Researcher: The target is the crAss001_48 related protein from Tenacibaculum piscium: MNELRTKLITEANELNEKIDKLATFMDTDAFYEIDPLQSMLLGIQLNSMLSYYKTLETRVELMDVR

The starting nanobody, numbered sequentially along its chain, is: QVQLQESGGGLVQPGGSLRLSCAASGRTSDIVRMSWFRQAPGKEREFVATAGRLPGGVFYADSVQGRFTVSRDNAKNTVYLQMNSLKPEDTAVYYCAILTYSASTGARTYWGQGTQVTVSS

Modelled complex:
Amino acid sequence: MNELRTKLITEANELNEKIDKLATFMDTDAFYEIDPLQSMLLGIQLNSMLSYYKTLETRVELMDVR
Amino acid sequence: QVQLQESGGGLVQPGGSLRLSCAASGRTSDIVRMSWFRQAPGKEREFVATAGRLPGGVFYADSVQGRFTVSRDNAKNTVYLQMNSLKPEDTAVYYCAILTYSASTGARTYWGQGTQVTVSS
């Protein structure tokens, strides 16, 4: 169980770093200059990554509840 | 909705320390991470540090690694930036940024108004 918890935290933190980079890029002027379809898909991509991250976070939090 | 209140900036000499705070209120259960950014005059806003809710979920820019420590108090929904060994190149307006996510609202970023940090002899 502690091994699984550690794996989930590691995966969540790696994903969180990628989320941070994408969200930061989406706040730049360069993002608004790319192909409009790509910019829309990046928004969808960010939401998918966040949904997955929240799932991992919740699984860890449920393990911490006795 | 999330509301932000920043504090803690100021003027310090090189080698000094400051601690910034950013308190979040409102729909805080949706907060995924709390981050610090900074912008010096004439430069692009740059990432400084981020804190997620999980252990080991802290990340730093190379330029501040080892000198700055980000932490969060989940009970108070507050992120802190402890800045030690300050250098003149750390002079900037520091911004708190909060990333939220829920299935109904999607991802949203909230920015603070910024607080000035000036490192000068």

Modeller: All structures and outcomes here come from computation, not from experiment.

Researcher: Does V32I in CDR1, together with P55G in CDR2, favour binding or disfavour it?

Modeller: The prediction strongly disfavours it. The binder's Val32 originally rests against target Leu50, Tyr53 and Lys54, and the backbone of its Pro55 hydrogen-bonds to target Asn13. The variant has no reliable pose. Glycine may loosen a loop that proline holds rigid, but either mutation could be responsible. The starting design remains the template.

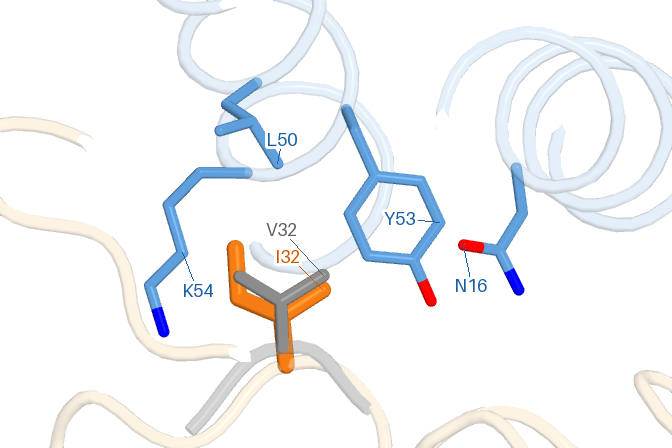
V32I near target Leu50, Tyr53 and Lys54, with the old side chain gray, the new one orange and target residues blue. Here and below, any dashes link polar atoms that lie close in one sampled model; a bond that most other predictions lack is treated as absent in the text.

Researcher: What are R33S in CDR1 and G56H in CDR2 likely to do to binding?

Modeller: Likely enhance it. The binder's Arg33 hydrogen-bonds to target Asn16 and forms a salt bridge with Asp20; the much smaller serine hydrogen-bonds to both. His56 only grazes target Asn13, losing glycine's backbone hydrogen bond. A short polar residue may fit position 33 more easily, though the credit belongs to the pair. Both mutations enter the template.

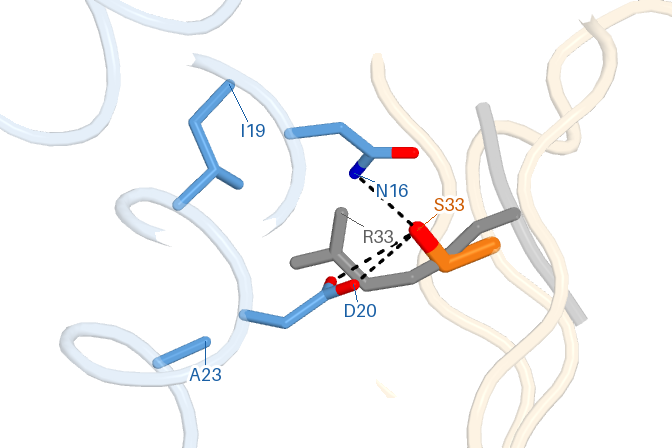
R33S with target Asn16 and Asp20.

Researcher: Claim: a variant with L54I and F59L, both in CDR2, binds about as well as the template. True or false?

Modeller: False; it is predicted to bind far worse. In the template, Leu54 lies against target Glu57, and Phe59 covers target Asn13 and Glu17. The variant cannot be placed with confidence. Both replacements stay hydrophobic, so shape may matter here.

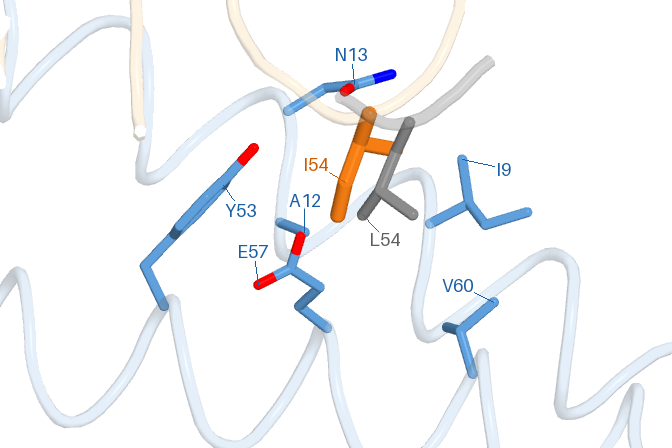
L54I with target Tyr53, Glu57 and Val60.

Researcher: True or false: L54M with P55V would favour binding.

Modeller: False; the pair is expected to disfavour it heavily. Met54 keeps leucine's contact with target Glu57 and adds Ile9 and Val60. Val55, like proline, touches target Ile9 and bonds to Asn13 through its backbone. These contacts don't explain the drop, though lost loop rigidity is a possibility.

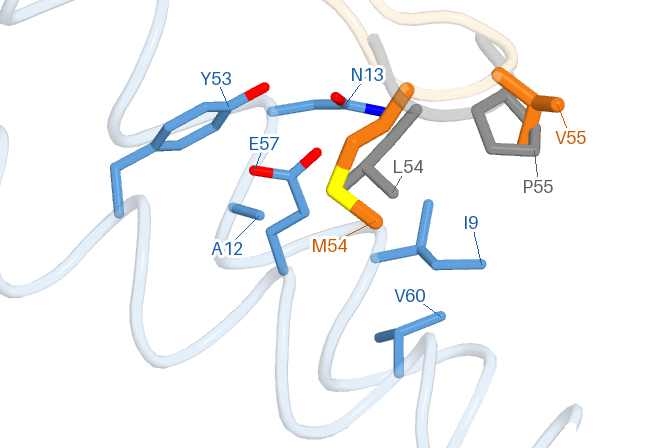
L54M and P55V with target Ile9, Asn13, Glu57 and Val60.

Researcher: What would you expect Y101F and A107K, in CDR3, to do to binding strength?

Modeller: Probably nothing. The binder's Tyr101 spans target Asn47, Leu50, Ser51 and Lys54, while phenylalanine meets only Leu50 and Ser51. Lys107 keeps alanine's contact with target Leu46 and reaches Leu50, but loses the backbone hydrogen bond to Asn47. Gains and losses may cancel. The template is unchanged.

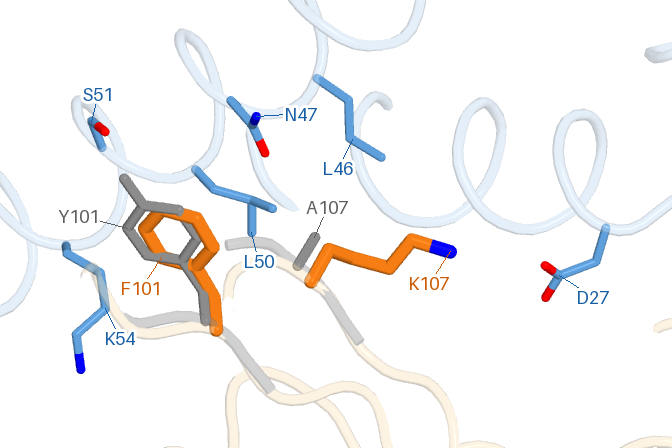
Y101F and A107K with target Leu46, Asn47, Leu50 and Ser51.

Researcher: Does Y101N with A107H favour binding or disfavour it?

Modeller: Neither, the prediction suggests. Of tyrosine's partners, Asn101 retains only target Leu50. His107 touches target Leu46 and Leu50, without the bond to Asn47. A ring at 101 thus seems dispensable, at least when a larger residue at 107 helps cover the leucines. Neither mutation is kept.

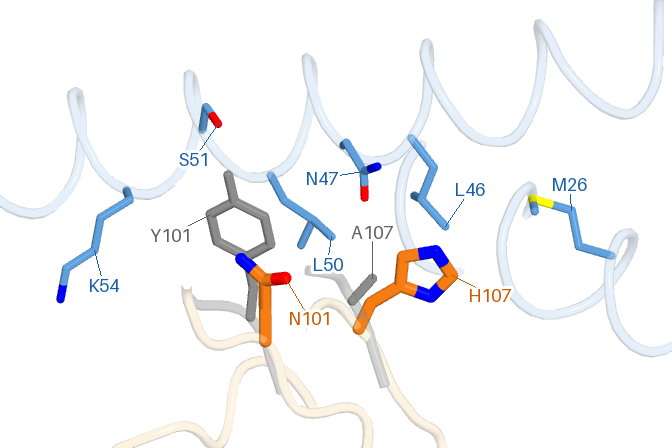
Y101N and A107H with target Leu46, Asn47 and Leu50.

Researcher: What are R53Q and F59W, in CDR2, likely to do to binding?

Modeller: Likely diminish it sharply. The template's Arg53 forms a salt bridge with target Glu57, and its Phe59 sits over Asn13 and Glu17. No trustworthy pose emerges for the variant. Glutamine removes the charge and tryptophan may crowd the helix, but their effects cannot be separated.

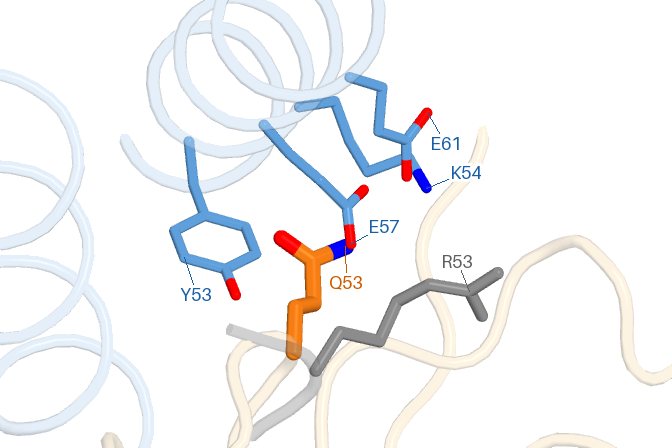
R53Q overlaid on the template's pose, with target Glu57 and Glu61.

Researcher: Claim: G106L in CDR3 leaves binding about the same. True or false?

Modeller: False; the variant is predicted to bind better. The binder's Gly106 hardly reaches target Asn47, whereas leucine settles against it. Since this is the only mutation, the gain is its own, plausibly from burying surface that glycine leaves open. Leu106 joins the template.

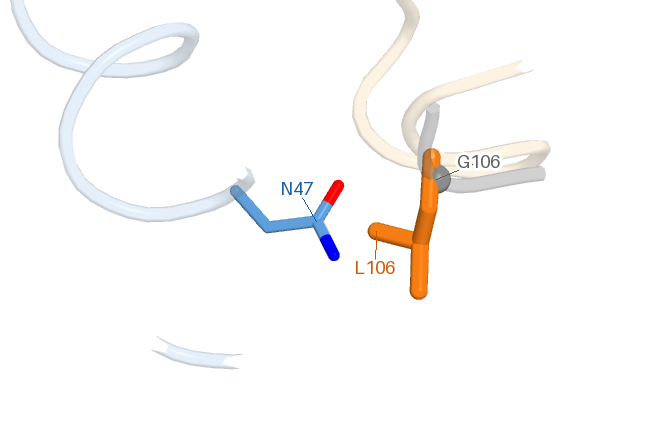
G106L with target Asn47.

Researcher: True or false: S33N with R53K would favour binding.

Modeller: True, as modelled. Asn33 keeps serine's hydrogen bond to target Asn16 but not the one to Asp20. The salt bridge from position 53 moves from target Glu57 to Glu61. Elsewhere, the binder's Thr50 gains contact with Asp20 and its Phe59 with Asn16, while its Trp111 trades a hydrogen bond to target Asp27 for packing. The benefit may lie in this wider resettling. Both mutations are carried forward.

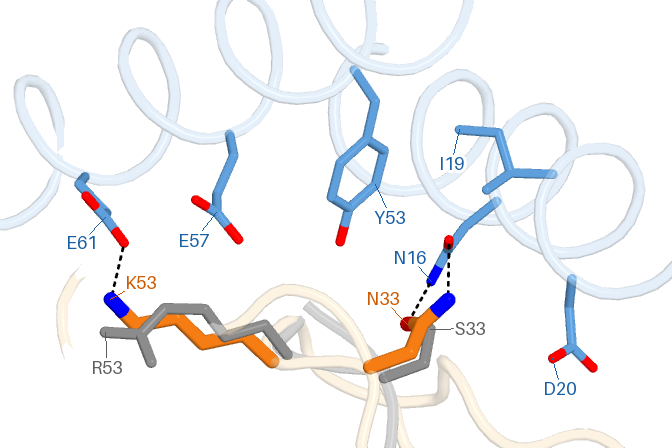
S33N and R53K with target Asn16, Asp20, Glu57 and Glu61.

Researcher: What effect on binding would you expect from N33I with K53W?

Modeller: Probably a severe weakening. The template's Asn33 hydrogen-bonds to target Asn16, and its Lys53 pairs with Glu61. Isoleucine's side chain cannot hydrogen-bond and tryptophan has no charge. The variant's position is too uncertain to show which change matters.

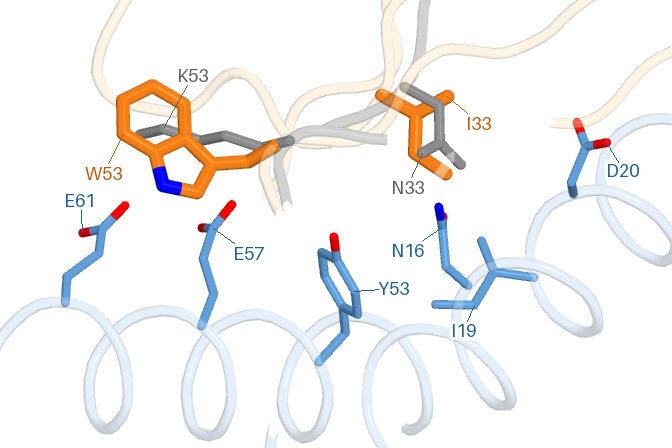
N33I and K53W with target Asn16, Asp20 and Glu61.

Researcher: Does F59L, with L99I in CDR3, favour binding or disfavour it?

Modeller: It is predicted to disfavour it greatly. The binder's Phe59 covers target Asn16, Glu17 and Asp20; leucine loses Asn16. Ile99 rests on target Leu50, where Leu99 only brushes that residue and Ile19. This second setback involving F59L suggests the flat ring matters, although neither design isolates it.

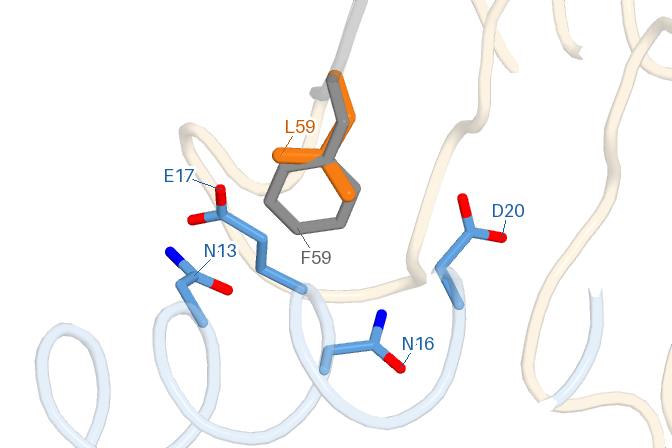
F59L with target Asn16, Glu17 and Asp20.

Researcher: What are N33R and K53L likely to do to binding?

Modeller: Likely reduce it a great deal. Arg33 loses the hydrogen bond to target Asn16 and merely skims Asp20 and Ala23. Leu53 leans on target Tyr53 and Glu57 but cannot form lysine's salt bridge to Glu61. The binder also loses its Val32 contact with Tyr53, its Thr50 contact with Asp20 and its Arg45 salt bridge to Asp27, suggesting a broadly disturbed fit.

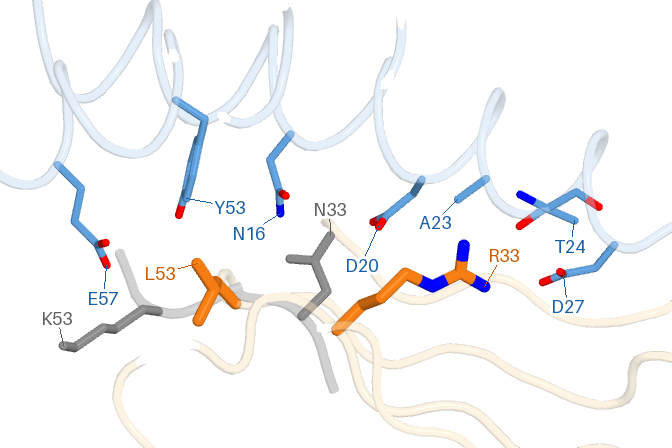
N33R and K53L with target Asn16, Asp20, Tyr53 and Glu57.

Researcher: Claim: the L106Y variant and the template bind about equally. True or false?

Modeller: True, by prediction. Tyrosine lies against target Asn47 just as leucine does. The position seems to reward a sizeable side chain, whether aliphatic or aromatic. The template keeps leucine.

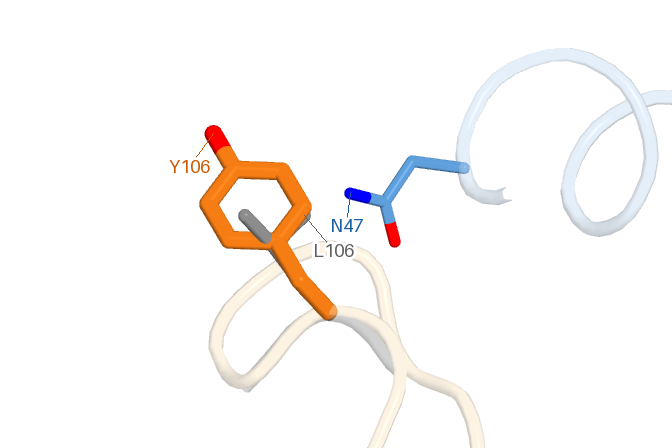
L106Y with target Asn47.

Researcher: True or false: G57S in CDR2 would favour binding.

Modeller: False; binding is expected to be unaffected. The binder's Gly57 only grazes target Asn13, while serine hydrogen-bonds to Asn16. Its Glu44 also gains a bond to the backbone of target Asp29 and its Phe47 meets Asp20, but its Leu54 leaves target Tyr53. New hydrogen bonds may do little more than replace bonds to water. Glycine stays.

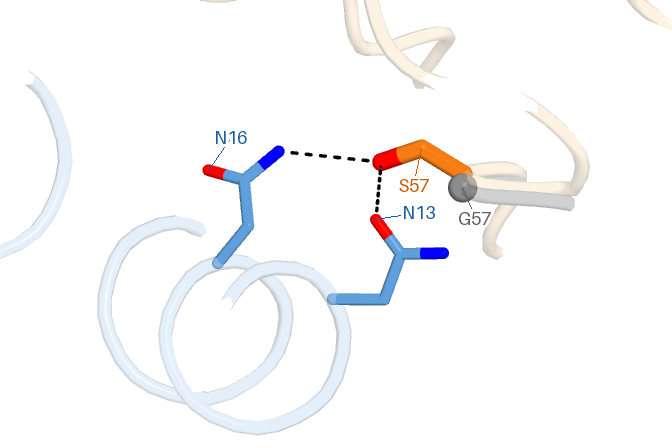
G57S with target Asn13 and Asn16.

Researcher: How would you expect V32E with Y101S to change binding, if at all?

Modeller: Probably weaken it greatly. Glu32 gives up valine's contacts with target Leu50 and Tyr53, touching Lys54 and sitting near the like-charged Glu57. Ser101 keeps only Leu50 from tyrosine's packing and adds a backbone hydrogen bond to Lys54. The binder's Lys53 switches from Glu61 to Glu57, its Arg45 loses target Asp27, and its Phe59 loses Asp20. Given the earlier tolerance at 101, I suspect the new negative charge, without proof.

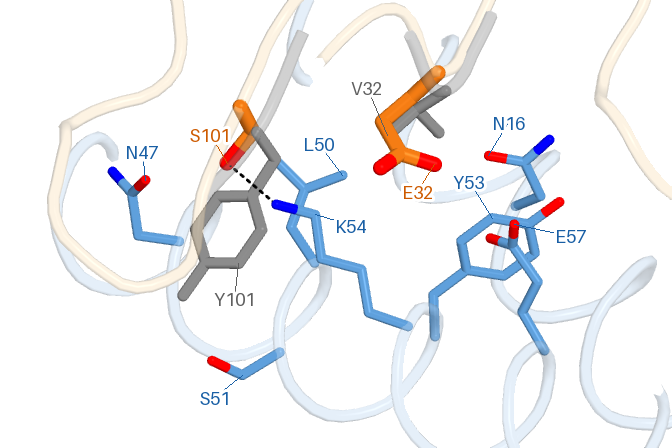
V32E and Y101S with target Leu50, Tyr53, Lys54 and Glu57.

Researcher: Does V32I alone favour binding or disfavour it?

Modeller: Neither, it appears from the prediction. Isoleucine nestles against target Leu50 and Tyr53 as valine does, so valine stays. This points to P55G as the likelier problem in the first design, although the template has changed since then.

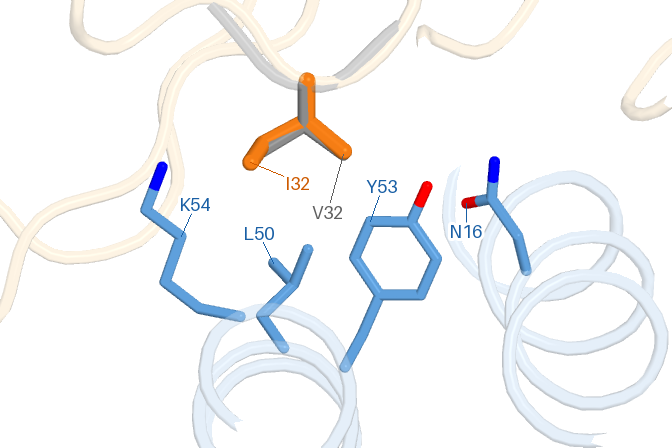
V32I with target Leu50 and Tyr53.

Researcher: What are K53W and H56G likely to do to binding?

Modeller: Likely nothing. Trp53 replaces the salt bridge to target Glu61 with a hydrogen bond and lies along Glu57. Gly56, like histidine, scarcely meets target Asn13. The binder's Phe47 gains target Asp20, while its Leu54 loses Tyr53 and its Pro55 loses Ile9. So a charge at 53 is not essential here, which casts suspicion on N33I in the earlier K53W design. The template stands.

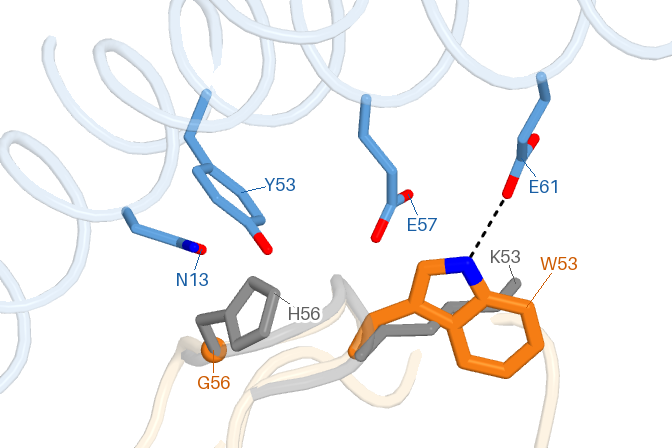
K53W and H56G with target Asn13, Glu57 and Glu61.

Researcher: Claim: V32L with N33H leaves binding about the same. True or false?

Modeller: False; predicted binding is far worse. The template's Val32 sits against target Leu50 and Tyr53, and its Asn33 bonds to Asn16, but the variant finds no dependable pose. Leucine's different branching or histidine's bulk may not fit these neighbouring sites.

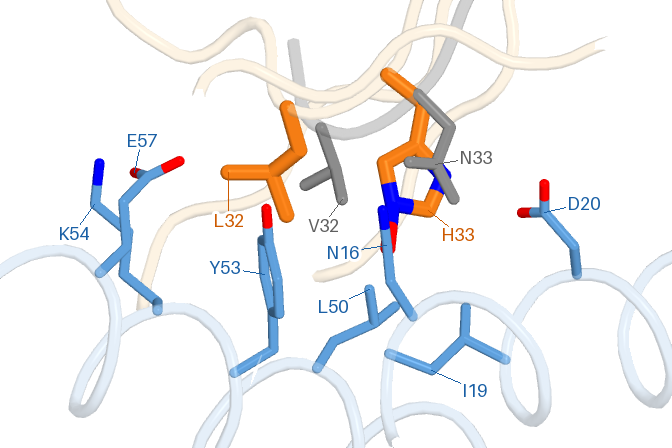
V32L and N33H with target Asn16, Asp20, Leu50 and Tyr53.

Researcher: Which design is best overall?

Modeller: The template carrying R33N, R53K, G56H and G106L. It has a confidently modelled interface and is predicted to bind far better than the start: QVQLQESGGGLVQPGGSLRLSCAASGRTSDIVNMSWFRQAPGKEREFVATAGKLPHGVFYADSVQGRFTVSRDNAKNTVYLQMNSLKPEDTAVYYCAILTYSASTLARTYWGQGTQVTVSS

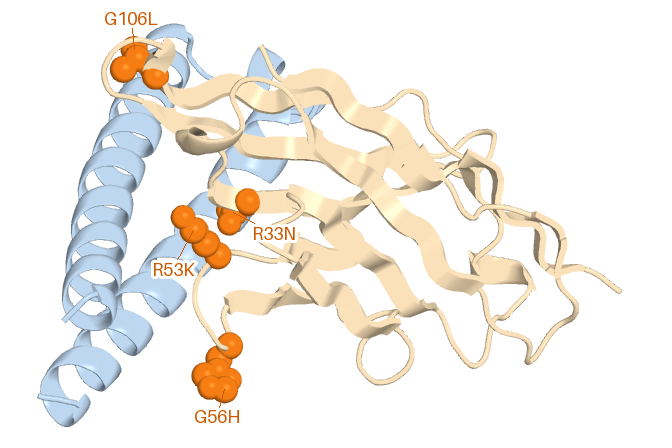
The final complex, with the target pale blue, the binder pale orange and side chains that differ from the start as orange spheres.

Researcher: What does this target want from a binder?

Modeller: The predictions favour hydrophobic cover over its helices, with a few well-placed polar contacts. At binder position 32, valine or isoleucine suits target Leu50 and Tyr53. At 33, they favour a small polar residue, asparagine or serine, bonding to target Asn16. Position 53 faces target Glu57 and Glu61 and does well with a positive charge, though tryptophan can serve alongside Gly56.

The binder's Leu54, Pro55 and Phe59 look best retained, covering the target around Val60, Ile9 and Glu17 respectively. Position 106 benefits from leucine or tyrosine against target Asn47, while 101 and 107 tolerate paired changes that keep Leu46 and Leu50 covered. The binder's Thr50 bonds to target Asp20, its Phe37 meets Thr24, and its Arg45 and Trp111 engage Asp27.

The predictions argue against a negative charge at 32, hydrophobic or bulky replacements at 33, and substitutions at 54, 55 or 59. Those warnings all come from paired mutations, so the blame on any single residue remains an inference.